User: The target is a DUF2442 domain-containing protein from Gammaproteobacteria.

Target sequence: MADLDAMTITNFKLVGNYTIEITFKDGKVQTINFEPVIGKGWMKQLLDQNYFNKVKLNDGGNLEWPDGQDFNPEALYEWERFEKLYIEDARRQ

Starting minibinder: MRLTPEQRERIRAVNPEGFLRAIRKLERAPDDPQLRERVRQYIVKYYRALGVDEARARRLHAELRGVPVAVLRRILDRYLEHRHAQ

Computed backbone of the complex, before any changes:
């Protein structure tokens, strides 16, 4: 339904601990606190603030950390819908 | 196979672009342990979305350790088919 280009991330800003303000191509803005969705497995490295702050925008229009961690930009775009699923998955790790 | 609405949402959450990027990188460097771990984590997330419990997910993660990259690529293809099957 939504244009795939609309869910492309065009800019981001670190605005607090584990918290990123994300701007999408269609102008939508999401502010997301990632702490509860990081979990204890492969993503655990994101709990280190210095590592978390190394996030970059990759050439595919998504946020990516140095070892390749990412989140689905469709989920970030509709965070209200996906947040609970991500939190549940993190808790099970 | 018939997916519940929740299963469809969880399959959407896996991130098809990230999974594909990881596989492509691994194909160019098949012995890179970080890329192998990244791909294994995507696969485990996919199987959790299909309803696999955590004990089975841990066994799957271990079983995938030595799996050839070509086989990991076929799992990506199956994931993409499920994602497009609505």
């Amino acid at each position: 339904m939504a244009d795939l280009d609309a869910m492309t991330i065009t800019n981001f800003k670190l605005v607090g601990n584990y918290t990123i303000e994300i701007t999408f191509k269609d102008g939508k803005v999401q502010t997301i606190n990632f702490e509860p969705v990081i979990g204890k497995g492969w993503m655990k490295q994101l709990l280190d603030q210095n590592y978390f702050n190394k996030v970059k925008l990759n050439d595919g229009g998504n946020l990516e950390w140095p070892d390749g961690q990412d989140f689905n930009p469709e989920a970030l775009y509709e965070w209200e819908r996906f947040e609970k699923l991500y939190i549940e998955d993190a808790r099970r790790q | 196979m018939r997916l519940t609405p929740e299963q469809r949402e969880r399959i959407r959450a896996v991130n098809p672009e990230g999974f594909l990027r990881a596989i492509r990188k691994l194909e160019r460097a098949p012995d890179d342990p970080q890329l192998r771990e990244r791909v294994r984590q995507y696969i485990v997330k996919y199987y959790r979305a299909l309803g696999v419990d955590e004990a089975r997910a841990r066994r799957l993660h271990a079983e995938l350790r030595g799996v050839p990259v070509a086989v990991l690529r076929r799992i990506l293809d199956r994931y993409l088919e499920h994602r497009h099957a609505q």

Expert: All structures and outcomes here are computed rather than measured, with each effect judged by comparing how the modelled interfaces score.

User: What does E54P do to the binder?

Expert: It is predicted to be tolerated. Glu54 in helix 4 rests against the target's Arg92, which proline only grazes. The binder's Arg10 also loses its salt bridge to target Asp89, while its Val14 gains a backbone hydrogen bond to target Asn72. The starting design remains the incumbent.

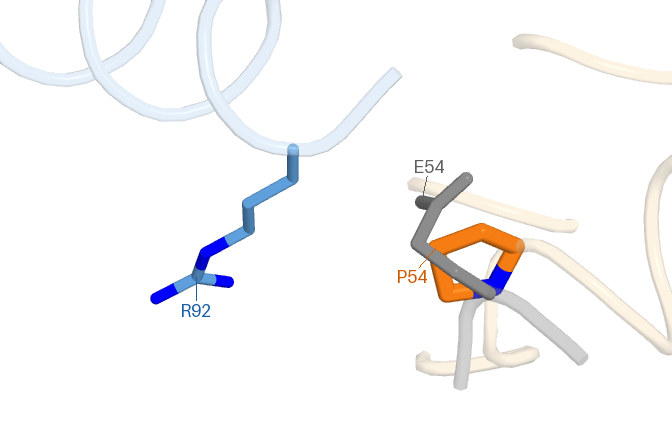
E54P beside target Arg92, with the old side chain gray, the new one orange and target residues blue. Only one of the repeated predictions is pictured each time, with dashes for its possible hydrogen bonds; the text counts only contacts that most of the models share.

User: And K45Q, in helix 3?

Expert: This mutant scores above the start and becomes the incumbent. Lys45 only brushes the target's Tyr86, and glutamine has no lasting partner, so local contacts don't explain the gain. The bond from binder Val14 to target Asn72 appears here too.

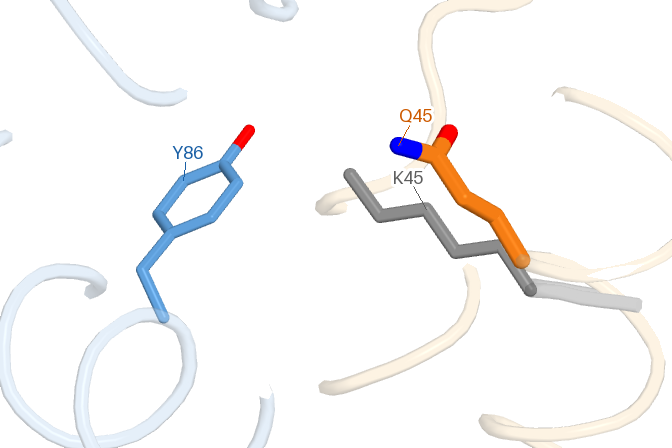
K45Q near target Tyr86.

User: How does E9I fare in helix 1?

Expert: It scores level with the incumbent and is not kept. Glu9 forms a salt bridge with the target's Arg81 and lies against its Leu85. Isoleucine retains Leu85 and trades the bridge for contact with target Phe82, apparently an even exchange.

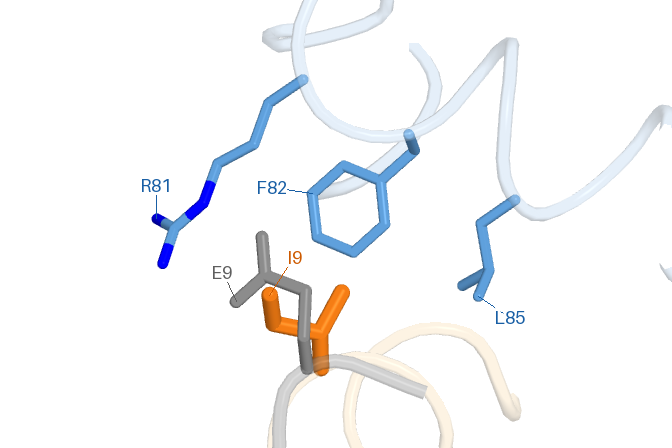
E9I with target Arg81, Phe82 and Leu85.

User: What about D53E?

Expert: The prediction is essentially unchanged, and Asp53 stays. Neither acid makes sustained contact with the target from this binder loop.

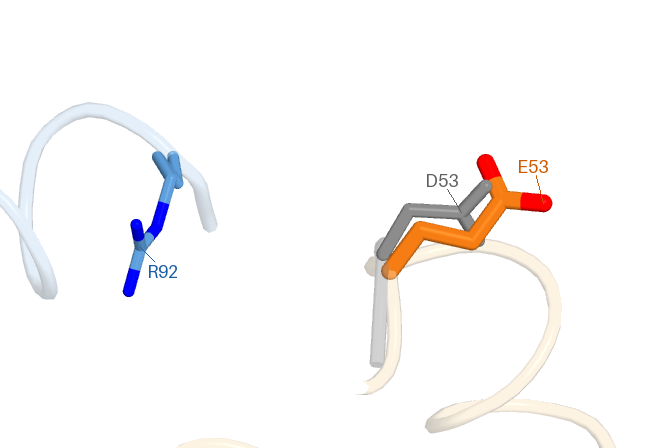
D53E with target Arg92.

User: What happens with R48Q?

Expert: That is a predicted loss. Arg48 in helix 3 leans on the target's Gln93, and the contact disappears with glutamine, probably because the shorter side chain cannot reach.

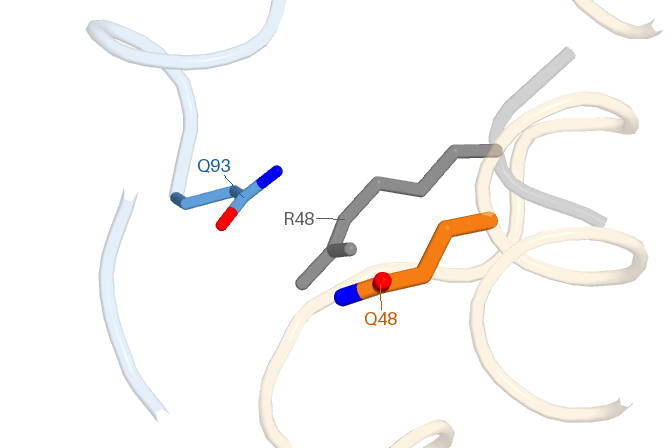
R48Q near target Gln93.

User: How does E9Q compare?

Expert: It is predicted to be neutral. A hydrogen bond to the target's Arg81 replaces the salt bridge, and glutamine touches target Phe82 and Leu85. The negative charge seems dispensable.

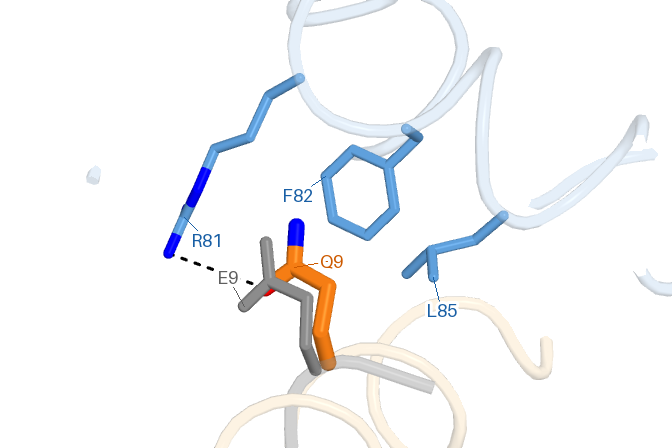
E9Q alongside target Arg81, Phe82 and Leu85.

User: And E9T?

Expert: This also ties with the incumbent, which keeps Glu9. Like isoleucine, threonine gives up the target's Arg81 and sits against its Phe82 and Leu85. Polar and nonpolar contacts appear to serve equally here.

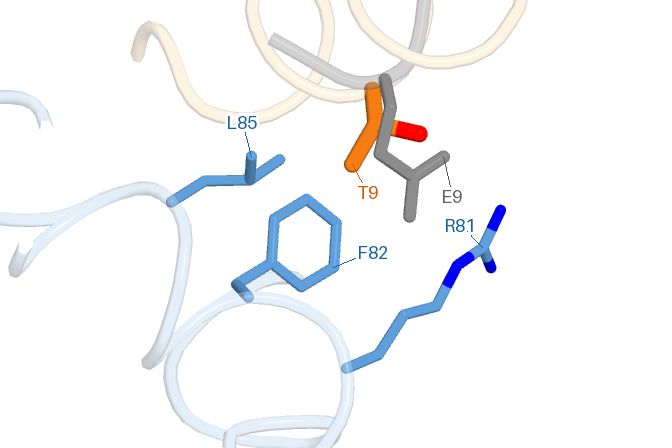
E9T facing target Arg81, Phe82 and Leu85.

User: What does Q41E do?

Expert: It is predicted to be tolerated, but is not carried forward. Both of these similarly shaped side chains lie against the target's Trp42 from helix 3. Added packing between binder Tyr42 and target Asp70 brings no evident benefit.

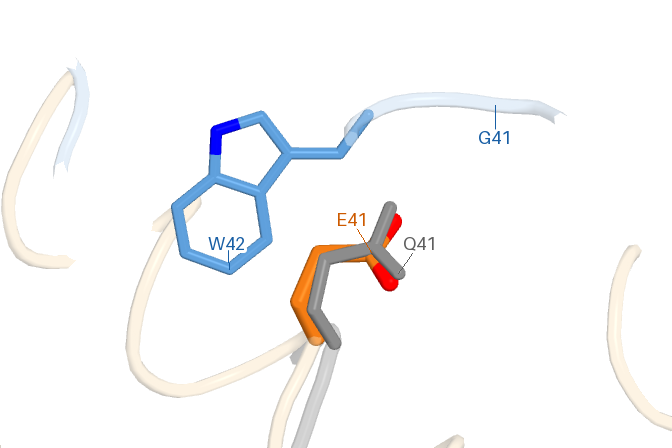
Q41E with target Gly41 and Trp42.

User: What about R12M?

Expert: This mutant is predicted to bind more tightly and takes over as incumbent. Arg12 in helix 1 pairs with the target's Glu74 but sits near its positively charged Arg81. Methionine packs against Glu74 instead, preserves the contact with target Phe82 and the backbone hydrogen bond to target Asn72, and adds one to target Tyr86. Relief of repulsion beside an aromatic patch plausibly outweighs the lost bridge. Elsewhere, binder Tyr42 settles against target Asp70, and binder Arg10 loses its bridge to target Glu88.

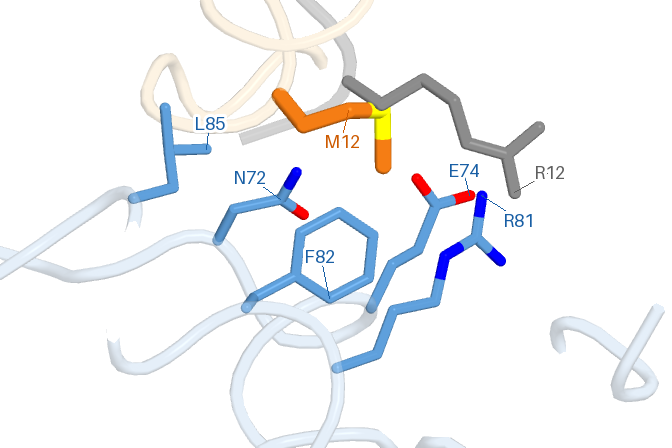
R12M among target Asn72, Glu74, Arg81, Phe82 and Leu85.

User: How does G18K fare in helix 2?

Expert: It scores far below the incumbent. Gly18 just skims the target's Asp70. Lysine finds no stable partner, and the binder docks differently, suggesting that the original arrangement has no room for a long side chain.

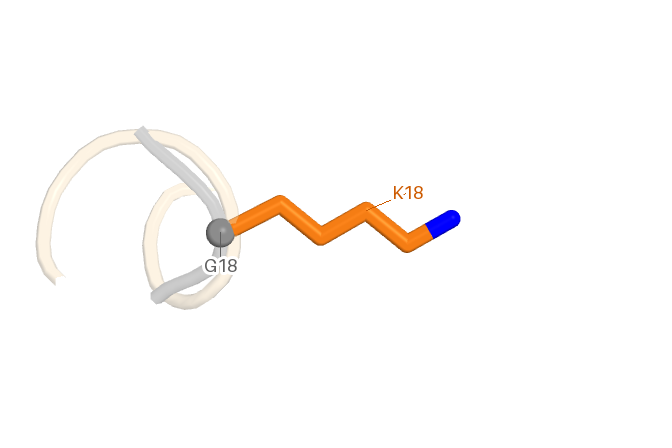
G18K, with the old binder superimposed on the new pose.

User: And R21Y?

Expert: The predicted loss is large. Arg21 in helix 2 forms a salt bridge with the target's Asp59, whereas tyrosine holds on to nothing. The binder shifts, its Met12 and Arg83 losing target Glu74 and its Arg38 losing target Trp42. This mutant alone cannot separate the missing charge from the added ring.

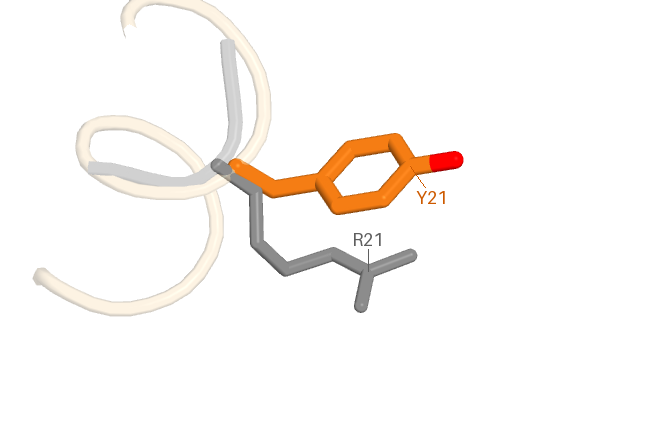
R21Y, with the old binder overlaid on the new pose.

User: What comes of R10E?

Expert: It is predicted to be severely damaging. Arg10 in helix 1 touches the target's Leu85 and Arg92 and bridges to its Asp89. Glutamate exchanges these contacts for a bridge to Arg92, while binder Arg48 picks up Asp89. Lost packing, or an acid close to the target's Glu88 and Asp89, may cost more than the new pairs return.

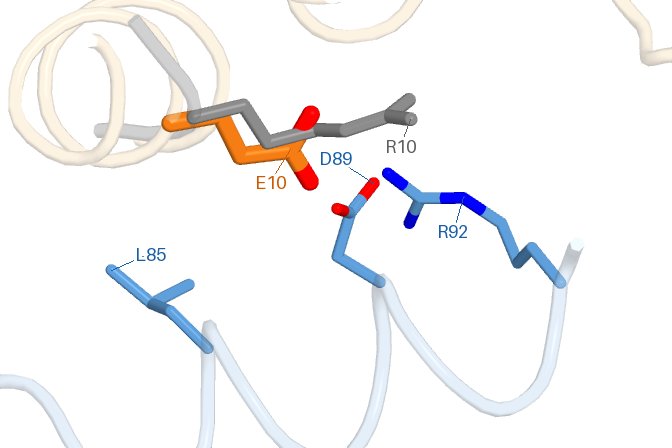
R10E with target Leu85, Asp89 and Arg92.

User: What about P16Y?

Expert: This mutant is predicted to bind far more weakly. Pro16, at the start of helix 2, makes only glancing contact with the target's Asn72. With tyrosine the binder cannot be placed reliably, so contacts offer no explanation.

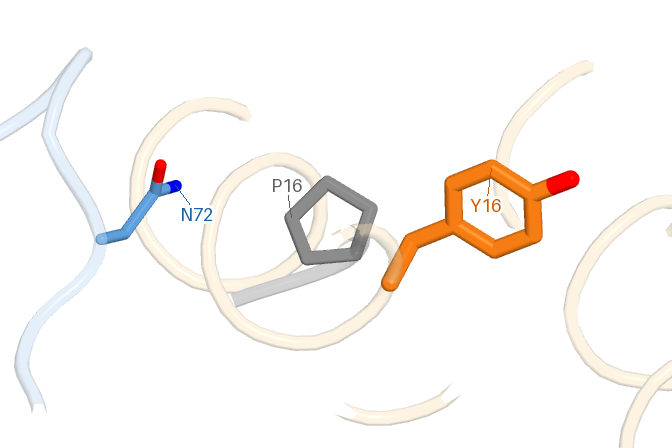
P16Y laid onto the earlier design's pose, beside target Asn72.

User: How does R38H score?

Expert: It falls below the incumbent. From helix 3, histidine still touches the target's Trp42 and Gly68 but lacks arginine's salt bridge to target Glu64. Binder Tyr42 also stops packing against target Asp70. Arginine probably suits this spot because it supplies both reach and charge.

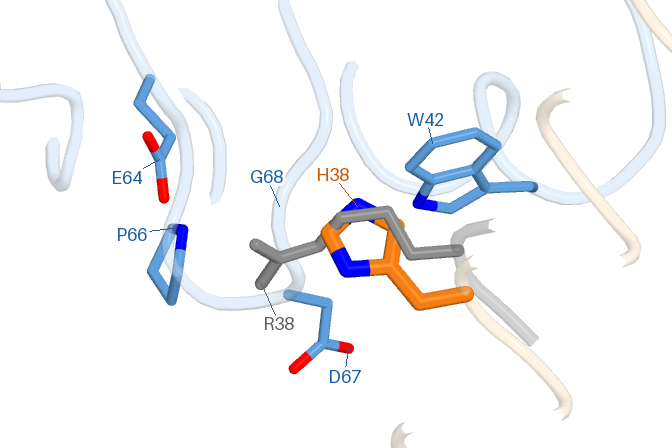
R38H with target Trp42, Glu64 and Gly68.

User: And G18H?

Expert: It is a large predicted loss. As with lysine, glycine's light touch on target Asp70 gives way to no lasting contact, and the binder sits differently. Two chemically distinct replacements behaving alike point to size as the likely problem.

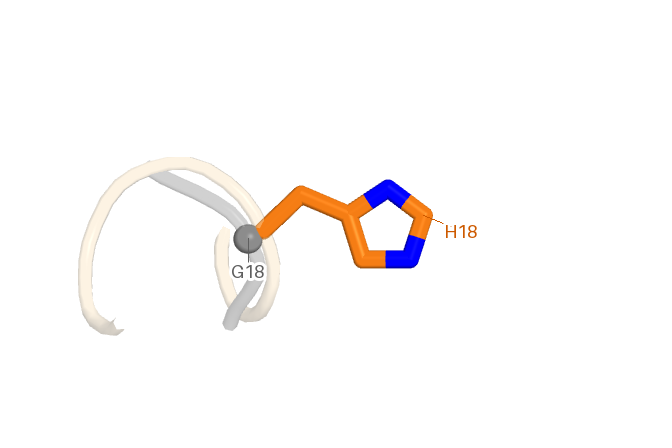
G18H, with the old binder aligned to the new pose.

User: What does A13L do?

Expert: It is predicted to be strongly advantageous, and this mutant becomes the incumbent. Ala13 in helix 1 meets the target's Tyr86 through packing and a backbone hydrogen bond. Leucine keeps both and extends to target Leu85 and Asp89, probably filling space along that helix that alanine leaves open. The binder's Asn15 and Glu17 also gain hydrogen bonds to target Asn62, and Glu17 meets target Gly60, while binder Arg10 leaves Leu85.

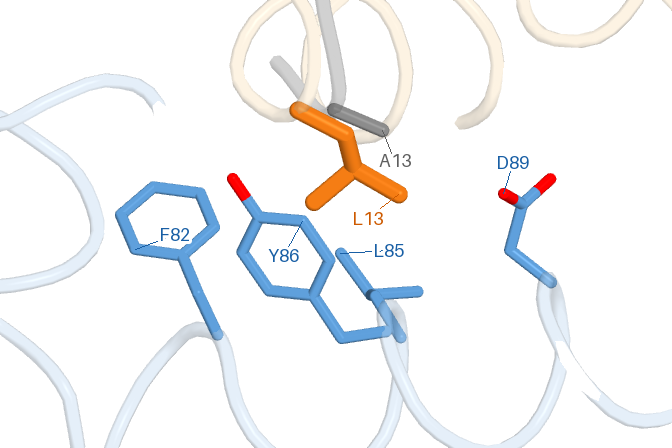
A13L against target Phe82, Leu85, Tyr86 and Asp89.

User: What happens with R21S?

Expert: It is predicted to be tolerated, though Arg21 stays. In this incumbent the arginine pairs with the target's Glu64, and serine drops that bridge without replacing it. The loss with tyrosine may therefore reflect the ring's bulk more than the missing charge, although the two backgrounds differ.

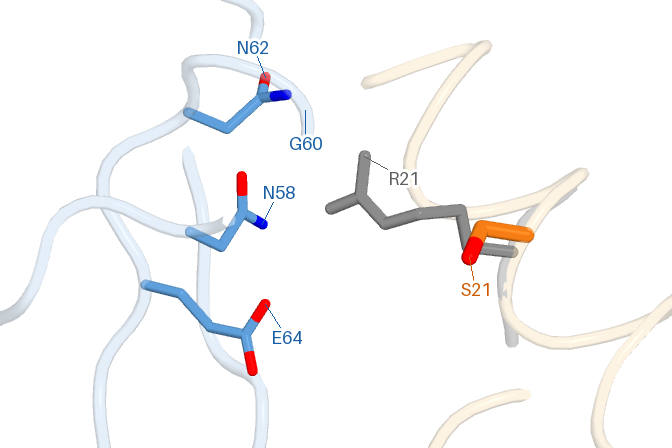
R21S near target Asn58, Gly60, Asn62 and Glu64.

User: How about N15M?

Expert: It scores far below the incumbent. Asn15, in the loop after helix 1, hydrogen-bonds to the target's Asn62 and Asp70 and nestles against its Asp70, Phe71 and Asn72. Methionine touches all of these, plus target Pro73, but makes neither bond. Binder Tyr42 gains contact with target Trp42, while binder Glu17 loses target Gly60. Packing appears a poor substitute for hydrogen bonds here.

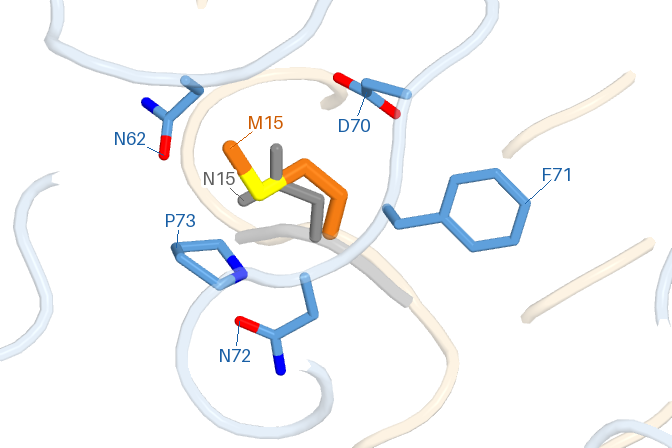
N15M among target Asn62, Asp70, Phe71, Asn72 and Pro73.

User: And N15G?

Expert: Weaker binding is predicted, though the drop is smaller than with methionine. Glycine retains only a faint contact with the target's Asn72, and binder Glu17 loses its bond to target Asn62. An empty polar site may cost less than one filled by a larger, nonpolar group.

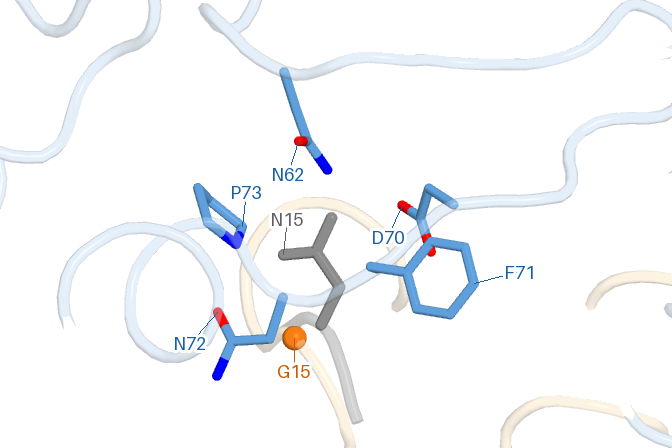
N15G with target Asn62, Asp70, Phe71, Asn72 and Pro73.

User: Which design ranks highest overall?

Expert: R12M+A13L+K45Q, which scores far above the start and has a confidently predicted interface.

Its sequence is: MRLTPEQRERIMLVNPEGFLRAIRKLERAPDDPQLRERVRQYIVQYYRALGVDEARARRLHAELRGVPVAVLRRILDRYLEHRHAQ

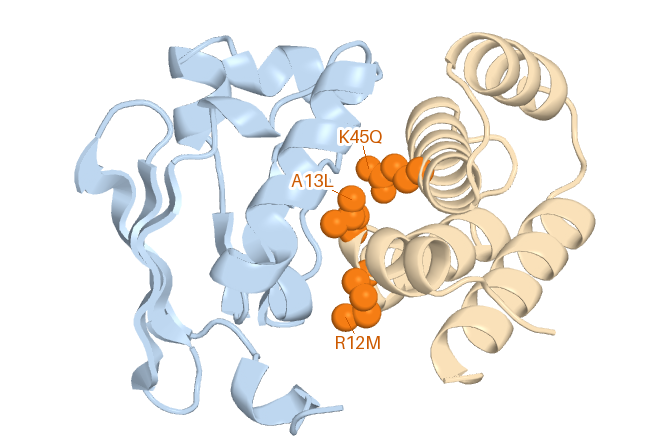
The final complex, with the target pale blue, the binder pale orange and the side chains of R12M+A13L+K45Q as orange spheres.

User: What does this target want from a binder?

Expert: The predictions favor hydrophobic side chains at binder positions 12 and 13, here methionine and leucine, against the target's Phe82, Leu85 and Tyr86. Beside them, position 15 needs a compact hydrogen-bonding residue, asparagine, for the target's Asn62 and Asp70. Arginine is preferred at binder position 38, reaching target Trp42 and Glu64, and at 48, reaching target Gln93. The binder's Tyr42 and Arg83 add polar links to target Asp70 and Glu74, though no mutant tests them.

On the binder, glutamine outranks lysine at 45 for no clear reason, and positions 9, 41, 53 and 54 accept the substitutions tried. The predictions argue against large side chains in place of Gly18, tyrosine at 16 or 21, glutamate at 10, and giving up the hydrogen bonds of Asn15.